Fitting a minibinder to peroxisomal membrane protein 2

How does a small protein hold on to a surface made largely of greasy helix faces, edged with loops that offer serines, backbone groups and positive charges? Nonpolar side chains must fit closely without crowding, and polar groups that give up water need partners in return. That was the problem posed by this site on peroxisomal membrane protein 2 from Microctonus. The structures were generated by models and the binding effects predicted by scoring them, so nothing here was measured.

The target sequence was: MSLSKPSQILFDLLAAYMTNLYSNPVKTRAITSLITAAFGNFVAQRITEANKINQDSLIAFGLFGLLFGGPVPYFFYKYIHLFVKNRLGILAVERIVYTPLFEALSLYMLPRLEGKSHQHSCKNLHNRYRSILLTNWKYLTLMQFINMYYIPPILKVLVSNIIGLMWTIYLAKVHIQDEINQN

The starting binder, 68 residues with a leading loop and three helices, was: DDYMDLEDENEYIKEKYKYISDEELEKLKEKAQKAIDNGDWDKALPLGIQVVSILTAIRLLKIDAAKQ

The predicted pose of the binder on its target:
Amino acid sequence: MSLSKPSQILFDLLAAYMTNLYSNPVKTRAITSLITAAFGNFVAQRITEANKINQDSLIAFGLFGLLFGGPVPYFFYKYIHLFVKNRLGILAVERIVYTPLFEALSLYMLPRLEGKSHQHSCKNLHNRYRSILLTNWKYLTLMQFINMYYIPPILKVLVSNIIGLMWTIYLAKVHIQDEINQN
Amino acid sequence: DDYMDLEDENEYIKEKYKYISDEELEKLKEKAQKAIDNGDWDKALPLGIQVVSILTAIRLLKIDAAKQ
């Protein structure tokens, strides 16, 4: 009775999510990444005013989130602490090594999951890699630094999810505009 | 993505709040709600984080008890 009904619902939902995150992290991050990637793709399609929702693109982004977007970063951060001891070092490895590899994976795998050929995926990677990587470094490095140093531990994964959503919307927007331009 | 060690956070939060009484939790909820109602976000945000942390710890402890 001490909380209003909206506050009670919000606190219970947040607690339920955090409970699942702590007790089953891989599954929770995979499902969260599926939802955020699919939602980010949907938002990007609405922003670009696509004539119809492209279901293949939506499913491809969701599958990428489920298979790679959630599990891969989870295992990277879990094991990087064995090799790098300070926060700035972890950020550097994430920005210089992990992010280039992960963005290359995304640019190749998203068209493949959409059903496009190997040649199309290689062309997409070749044409977009430099631009996407430079944009990621320019905007997300500061956000990751702030999350690492200033965000309370219980919230760091939630803030990371928000940063990931913002990036996914941008990536989907670029992906959709490439499809429009090639037609 | 910046990930803390979730296994360590799991154990830390359970240990920090394992003896919290129902009365202390309700008192913190009242303080959080008052700060929200007054628009005092300097107080509301830390109190809200604390309430969510306690609720999470209670749920995790129930899960551990069910596994025995």

This design served as the current lead at the outset, and each mutant was built from the lead of the moment and compared with it.

The mutant I13M+K29Q scored level with the current lead and was not kept. In the binder's first helix, I13 had only grazed target I154, and methionine grazed both I154 and Y22. In the second helix, glutamine lay against target L3 just as lysine had, suggesting that this contact needed no positive charge.

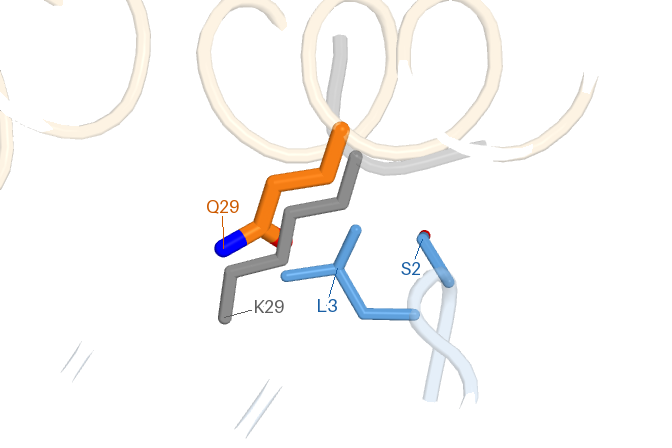
The K29Q site beside target S2 and L3, with the old side chain gray, the new one orange and target residues blue, as in every close-up. Each close-up shows one of several predicted models, with close polar atoms joined by dashes; the description keeps to bonds found in a majority of the models.

With Y3E+Q33I, the modelled interface deteriorated sharply. In the leading loop, Y3 had rested on target Y77, whereas glutamate met Y74. In the second helix, Q33 had touched target L3 and hydrogen-bonded to the S4 backbone and to S4 and S7. Isoleucine cannot make those side-chain bonds, and it merely brushed target S7, Q8 and F11. Binder E26 and E30 also lost target S2. Either mutation could have contributed, and both were dropped.

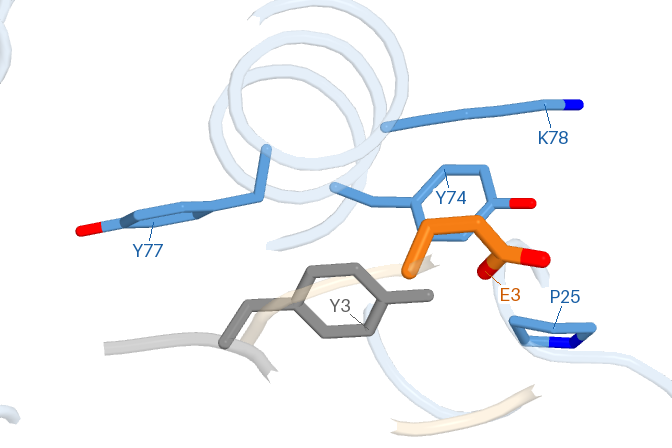
Y3E near target Y74, Y77 and K78, with the old binder laid onto the new pose.

E9N+L55I scored above the current lead. Position 9, in the first helix, exchanged target Y22 for P153 as glutamate became the shorter, neutral asparagine. In the third helix, L55 had touched target F11 and A15, and isoleucine kept only A15. Binder M4 reached target H81 and binder D5 formed salt bridges with R87 and K156, although N10 lost its hydrogen bond to the target's Y22 backbone. The binder's front end may have found a better seat, but neither mutation could be credited alone. Both were carried forward.

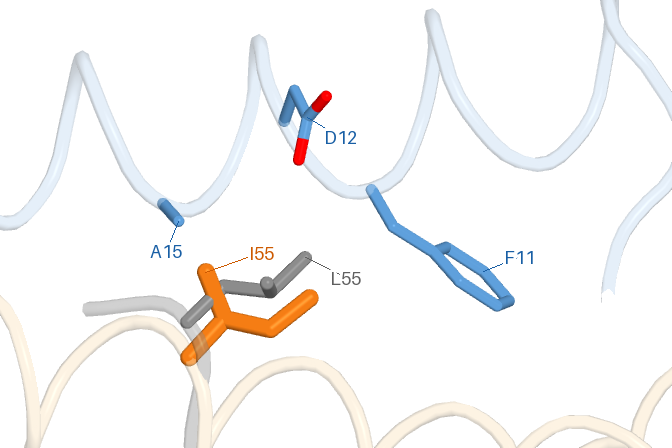
L55I beside target F11, D12 and A15.

N10F was expected to be a stronger binder than the current lead. Asparagine at this first-helix position had been touching only target Y22, while phenylalanine spanned M18, L21 and Y22. A broad, nonpolar ring suits such a patch, and covering it probably explained the gain. The leading loop also rearranged: binder Y3 left target Y74 and Y77 for H81 and a backbone hydrogen bond with K85, and binder D1 formed a salt bridge with R87. This mutant became the current lead.

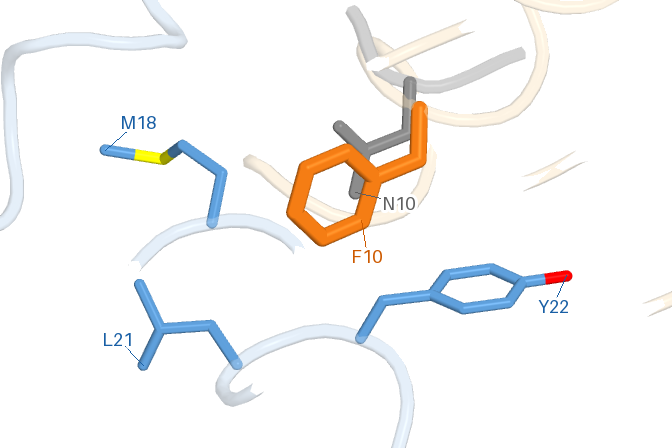
N10F beside target M18, L21 and Y22.

D5S left the score essentially unchanged. In the leading loop, aspartate had leaned on target H81, which the smaller serine hardly reached. Neither that contact nor the negative charge seemed to matter much, and the lead kept D5.

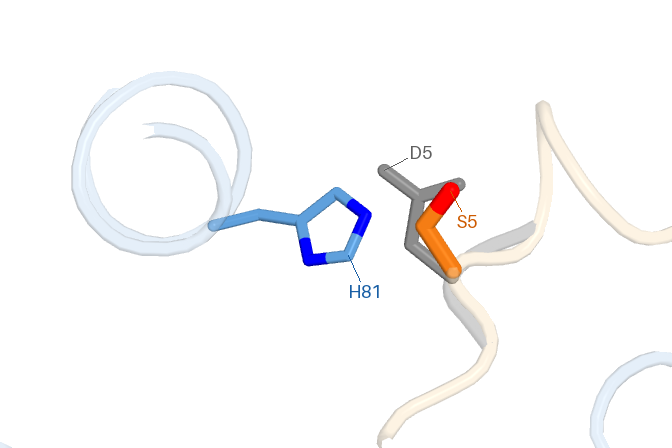
D5S beside target H81.

I13F scored far below the current lead. Isoleucine's slight contact with target I154 gave way to a phenylalanine with no consistent partner on the target. Binder Y3 also lost target H81, R87 and the bond to K85, turning toward Y74 and K78. Since flexible methionine had been tolerated in an earlier pair, the rigid ring may have disturbed how the first helix sat, though the local contacts did not explain so large a drop. Isoleucine stayed.

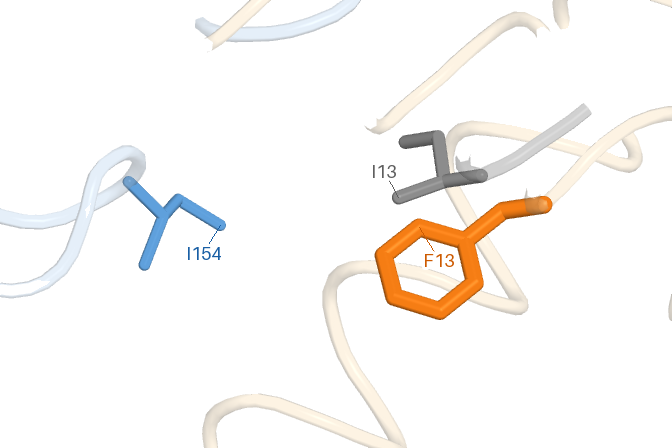
I13F near target I154.

For I49V, the modelled interface neither improved nor deteriorated appreciably. Valine, one carbon smaller, met the same target residues from the third helix, P152 and L155. Either branched hydrophobic side chain apparently covered this spot, and the lead was unchanged.

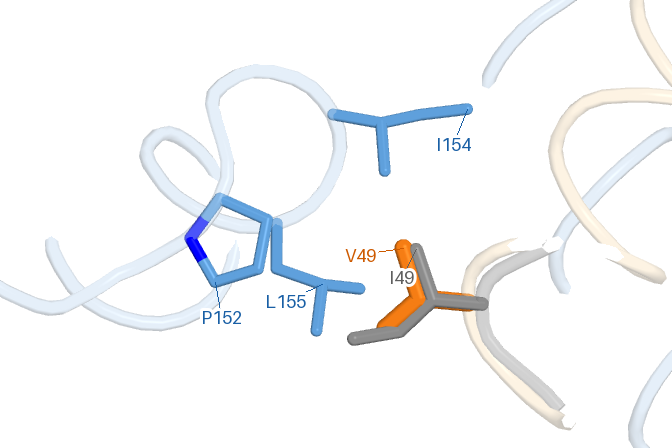
I49V beside target P152, I154 and L155.

G48Y+T56R was expected to be a much weaker binder and was discarded. Both positions lie in the third helix, where G48 had just skimmed target F11 and T56 had sat against M18. The mutant could not be placed on the target with confidence, so its contacts could not be interpreted. A ring in place of glycine may have crowded the interface, or a long, charged arginine may have suited the nonpolar surface poorly.

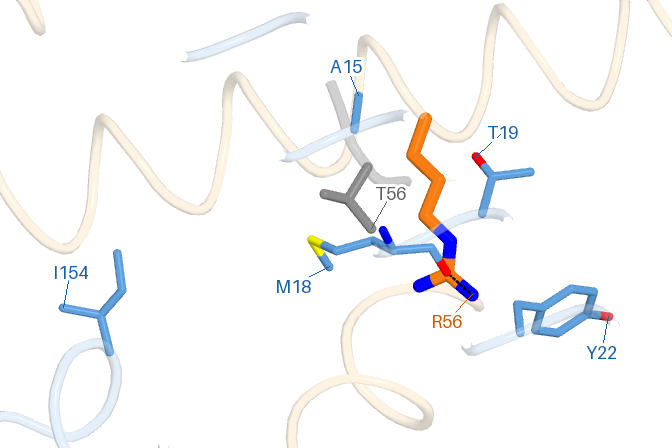
T56R with target A15, M18, T19, Y22 and I154.

The modelled interface of E7L+Q33L deteriorated badly. In the first helix, E7 had been marginally in touch with target Y74, and leucine settled on Y22 instead. Leucine at position 33 met target S7 and Q8 but could not reproduce glutamine's hydrogen bonds. The binder moved on the target, and its leading loop lost the links to H81, K85 and R87. New hydrophobic contacts evidently did not repay these losses, and neither mutation was retained.

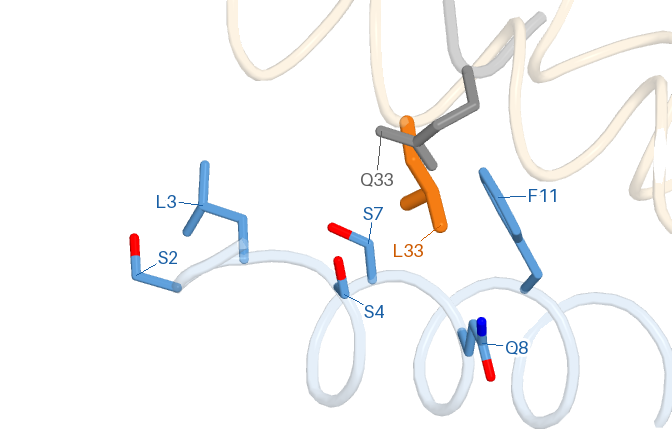
Q33L near target S2, L3, S4, S7, Q8 and F11.

Q33L+V52A also scored far below the current lead and was set aside. This time the leucine found no lasting contact with the target. In the third helix, V52 had bridged target F11 and L14, while alanine reached only F11, and binder I49 lost target L155. The mutant gave up both hydrogen bonds and hydrophobic coverage, and their costs could not be separated.

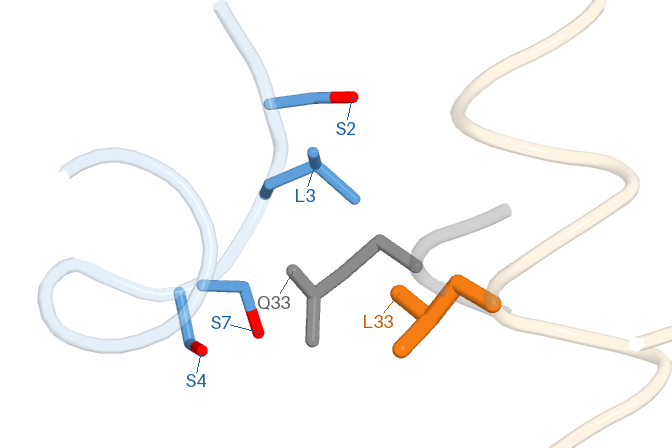
Q33L near target S2, L3, S4 and S7.

D5T was predicted to bind about as well as the current lead, which stayed in place. Threonine preserved the loop's contact with target H81. Together with the serine result, this suggested that several small polar side chains served equally here.

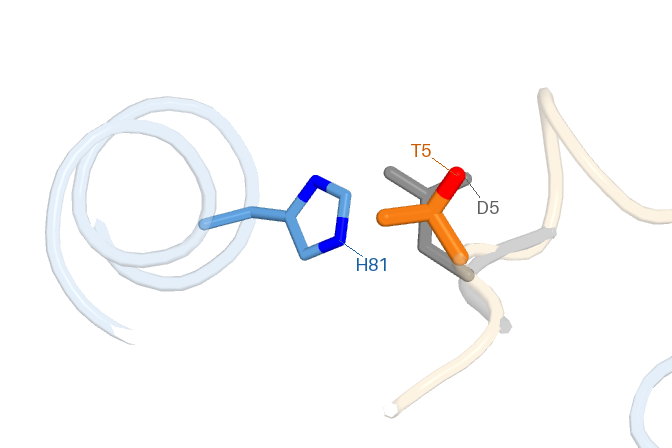
D5T beside target H81.

I63Y made no real difference to the score. Near the end of the third helix, isoleucine had lightly brushed target T19, Y22 and S23. Tyrosine made fuller contact with Y22 and S23, and binder D64 gained contact with Y22. Added contact at this edge brought no predicted benefit, perhaps because it remained partly exposed to water, so it was not adopted.

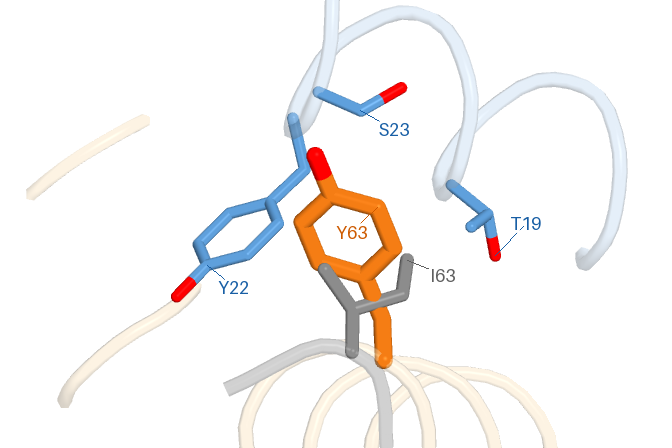
I63Y beside target T19, Y22 and S23.

With S53D, the modelled interface held steady and the lead remained as it was. Serine and aspartate at this third-helix position both made only glancing contact with target I154, and binder M4 lost target P153. A buried charge would usually be costly, so position 53 probably lay at the margin of the interface.

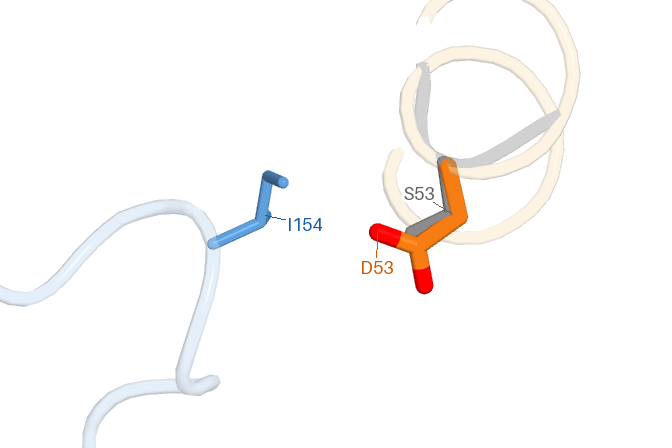
S53D near target I154.

D5S+S53V likewise scored on a par with the current lead. Serine kept the contact with target H81 this time, and valine rested properly against target I154, while binder M4 again lost P153. The hydrophobic match looked sensible but yielded no net gain, and the pair was not carried forward.

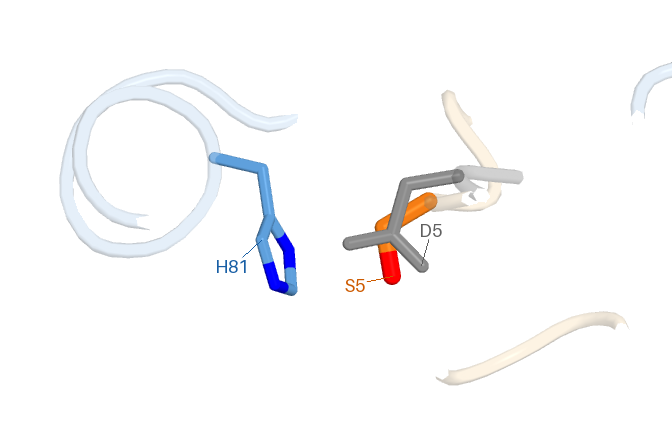
D5S beside target H81 in the double mutant.

D2W was expected to be a weaker binder than the current lead. In the leading loop, aspartate had hovered near target K85 and R87, whereas tryptophan lay against Y77 and K156. Its binder neighbour Y3 lost the backbone bond to target K85 and the contacts with I90 and M148. The large ring seemed to win its own contacts by pulling the loop out of position, so D2 stayed.

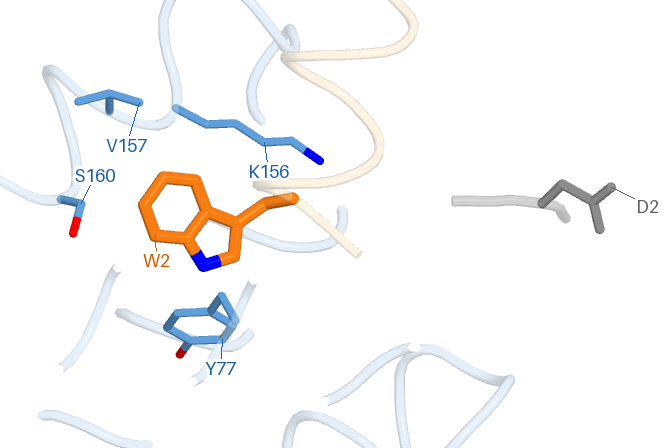
D2W near target Y77, K156, V157 and S160, with the old binder laid onto the new pose.

E11R+T56I scored below the current lead and was not kept. In the first helix, E11 had grazed target Y22, and arginine found no regular partner. Isoleucine at position 56 extended threonine's contact with target M18 to A15 and I154. However, binder D1 lost its salt bridge to target R87, and binder Y3 lost M148 and the K85 bond. The loop's losses may have outweighed the added coverage, though which mutation caused them was unclear.

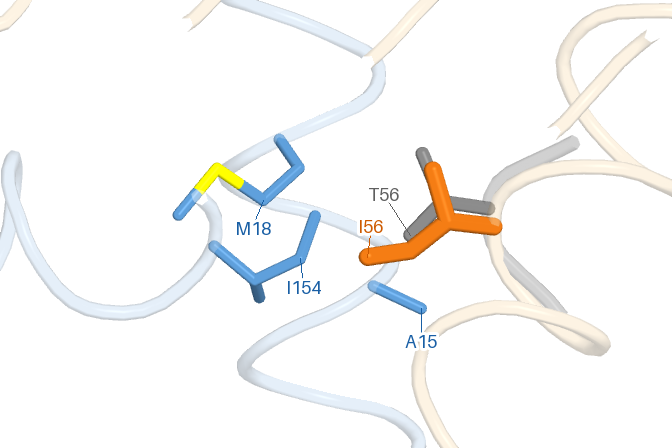
T56I beside target A15, M18 and I154.

For Q33N+V52Y, the modelled interface deteriorated greatly, and the pair was dropped. Asparagine, one carbon shorter than glutamine, still touched target L3 but hydrogen-bonded to the S2 backbone instead of S4 and S7. Tyrosine at position 52 reached beyond target F11 and L14 to I154 and L155. The binder adopted a different position, and its leading loop lost its hold on H81, K85 and R87. Too little reach at one site or too much bulk at the other could have been responsible.

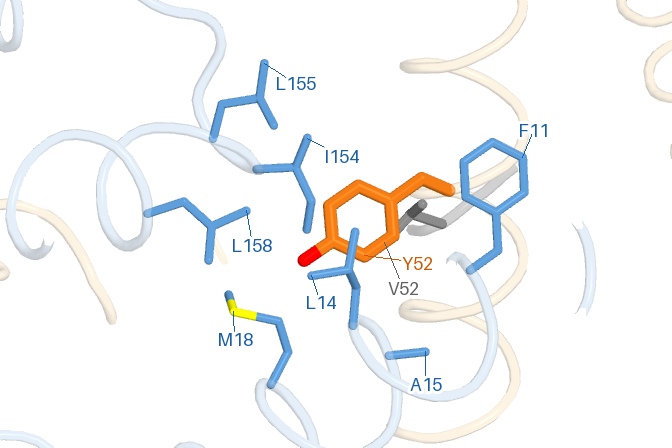
V52Y among target F11, L14, A15, M18, I154, L155 and L158.

The best design overall was therefore E9N+N10F+L55I, which scored far above the starting binder and had a confidently predicted interface.

Its sequence was: DDYMDLEDNFEYIKEKYKYISDEELEKLKEKAQKAIDNGDWDKALPLGIQVVSIITAIRLLKIDAAKQ

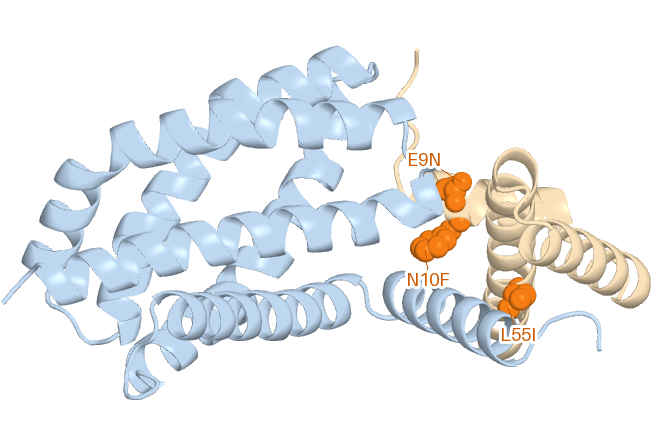
The whole final complex, with the target pale blue, the binder pale orange and the side chains that differ from the start as orange spheres.

So what does this target want from a binder? The predictions favor an aromatic ring at binder position 10, covering target M18, L21 and Y22, the only gain traced to a single mutation. They favor N9 and I55 as a pair. Along the third helix, the favored design uses modest hydrophobic side chains: isoleucine or valine at 49 against target P152 and L155, valines at 51 and 52 against F11, and leucine at 60 against T19 and Y22, with threonine at 56 against M18.

At the edges, the predictions favor glutamine at binder position 33, hydrogen-bonding to target S4 and S7. Every mutant replacing it scored far lower, although each carried a second mutation. They also favor a leading loop in which D1 pairs with target R87 and Y3 lies against H81 and bonds to the K85 backbone. Binder positions 5, 53 and 63 tolerated the changes tried. The things to avoid are phenylalanine at 13, tryptophan at 2 and, less certainly, large side chains at 48, 52 and 56. Extra contact was repeatedly a poor trade in these models when it came with the loss of the polar links at the edges.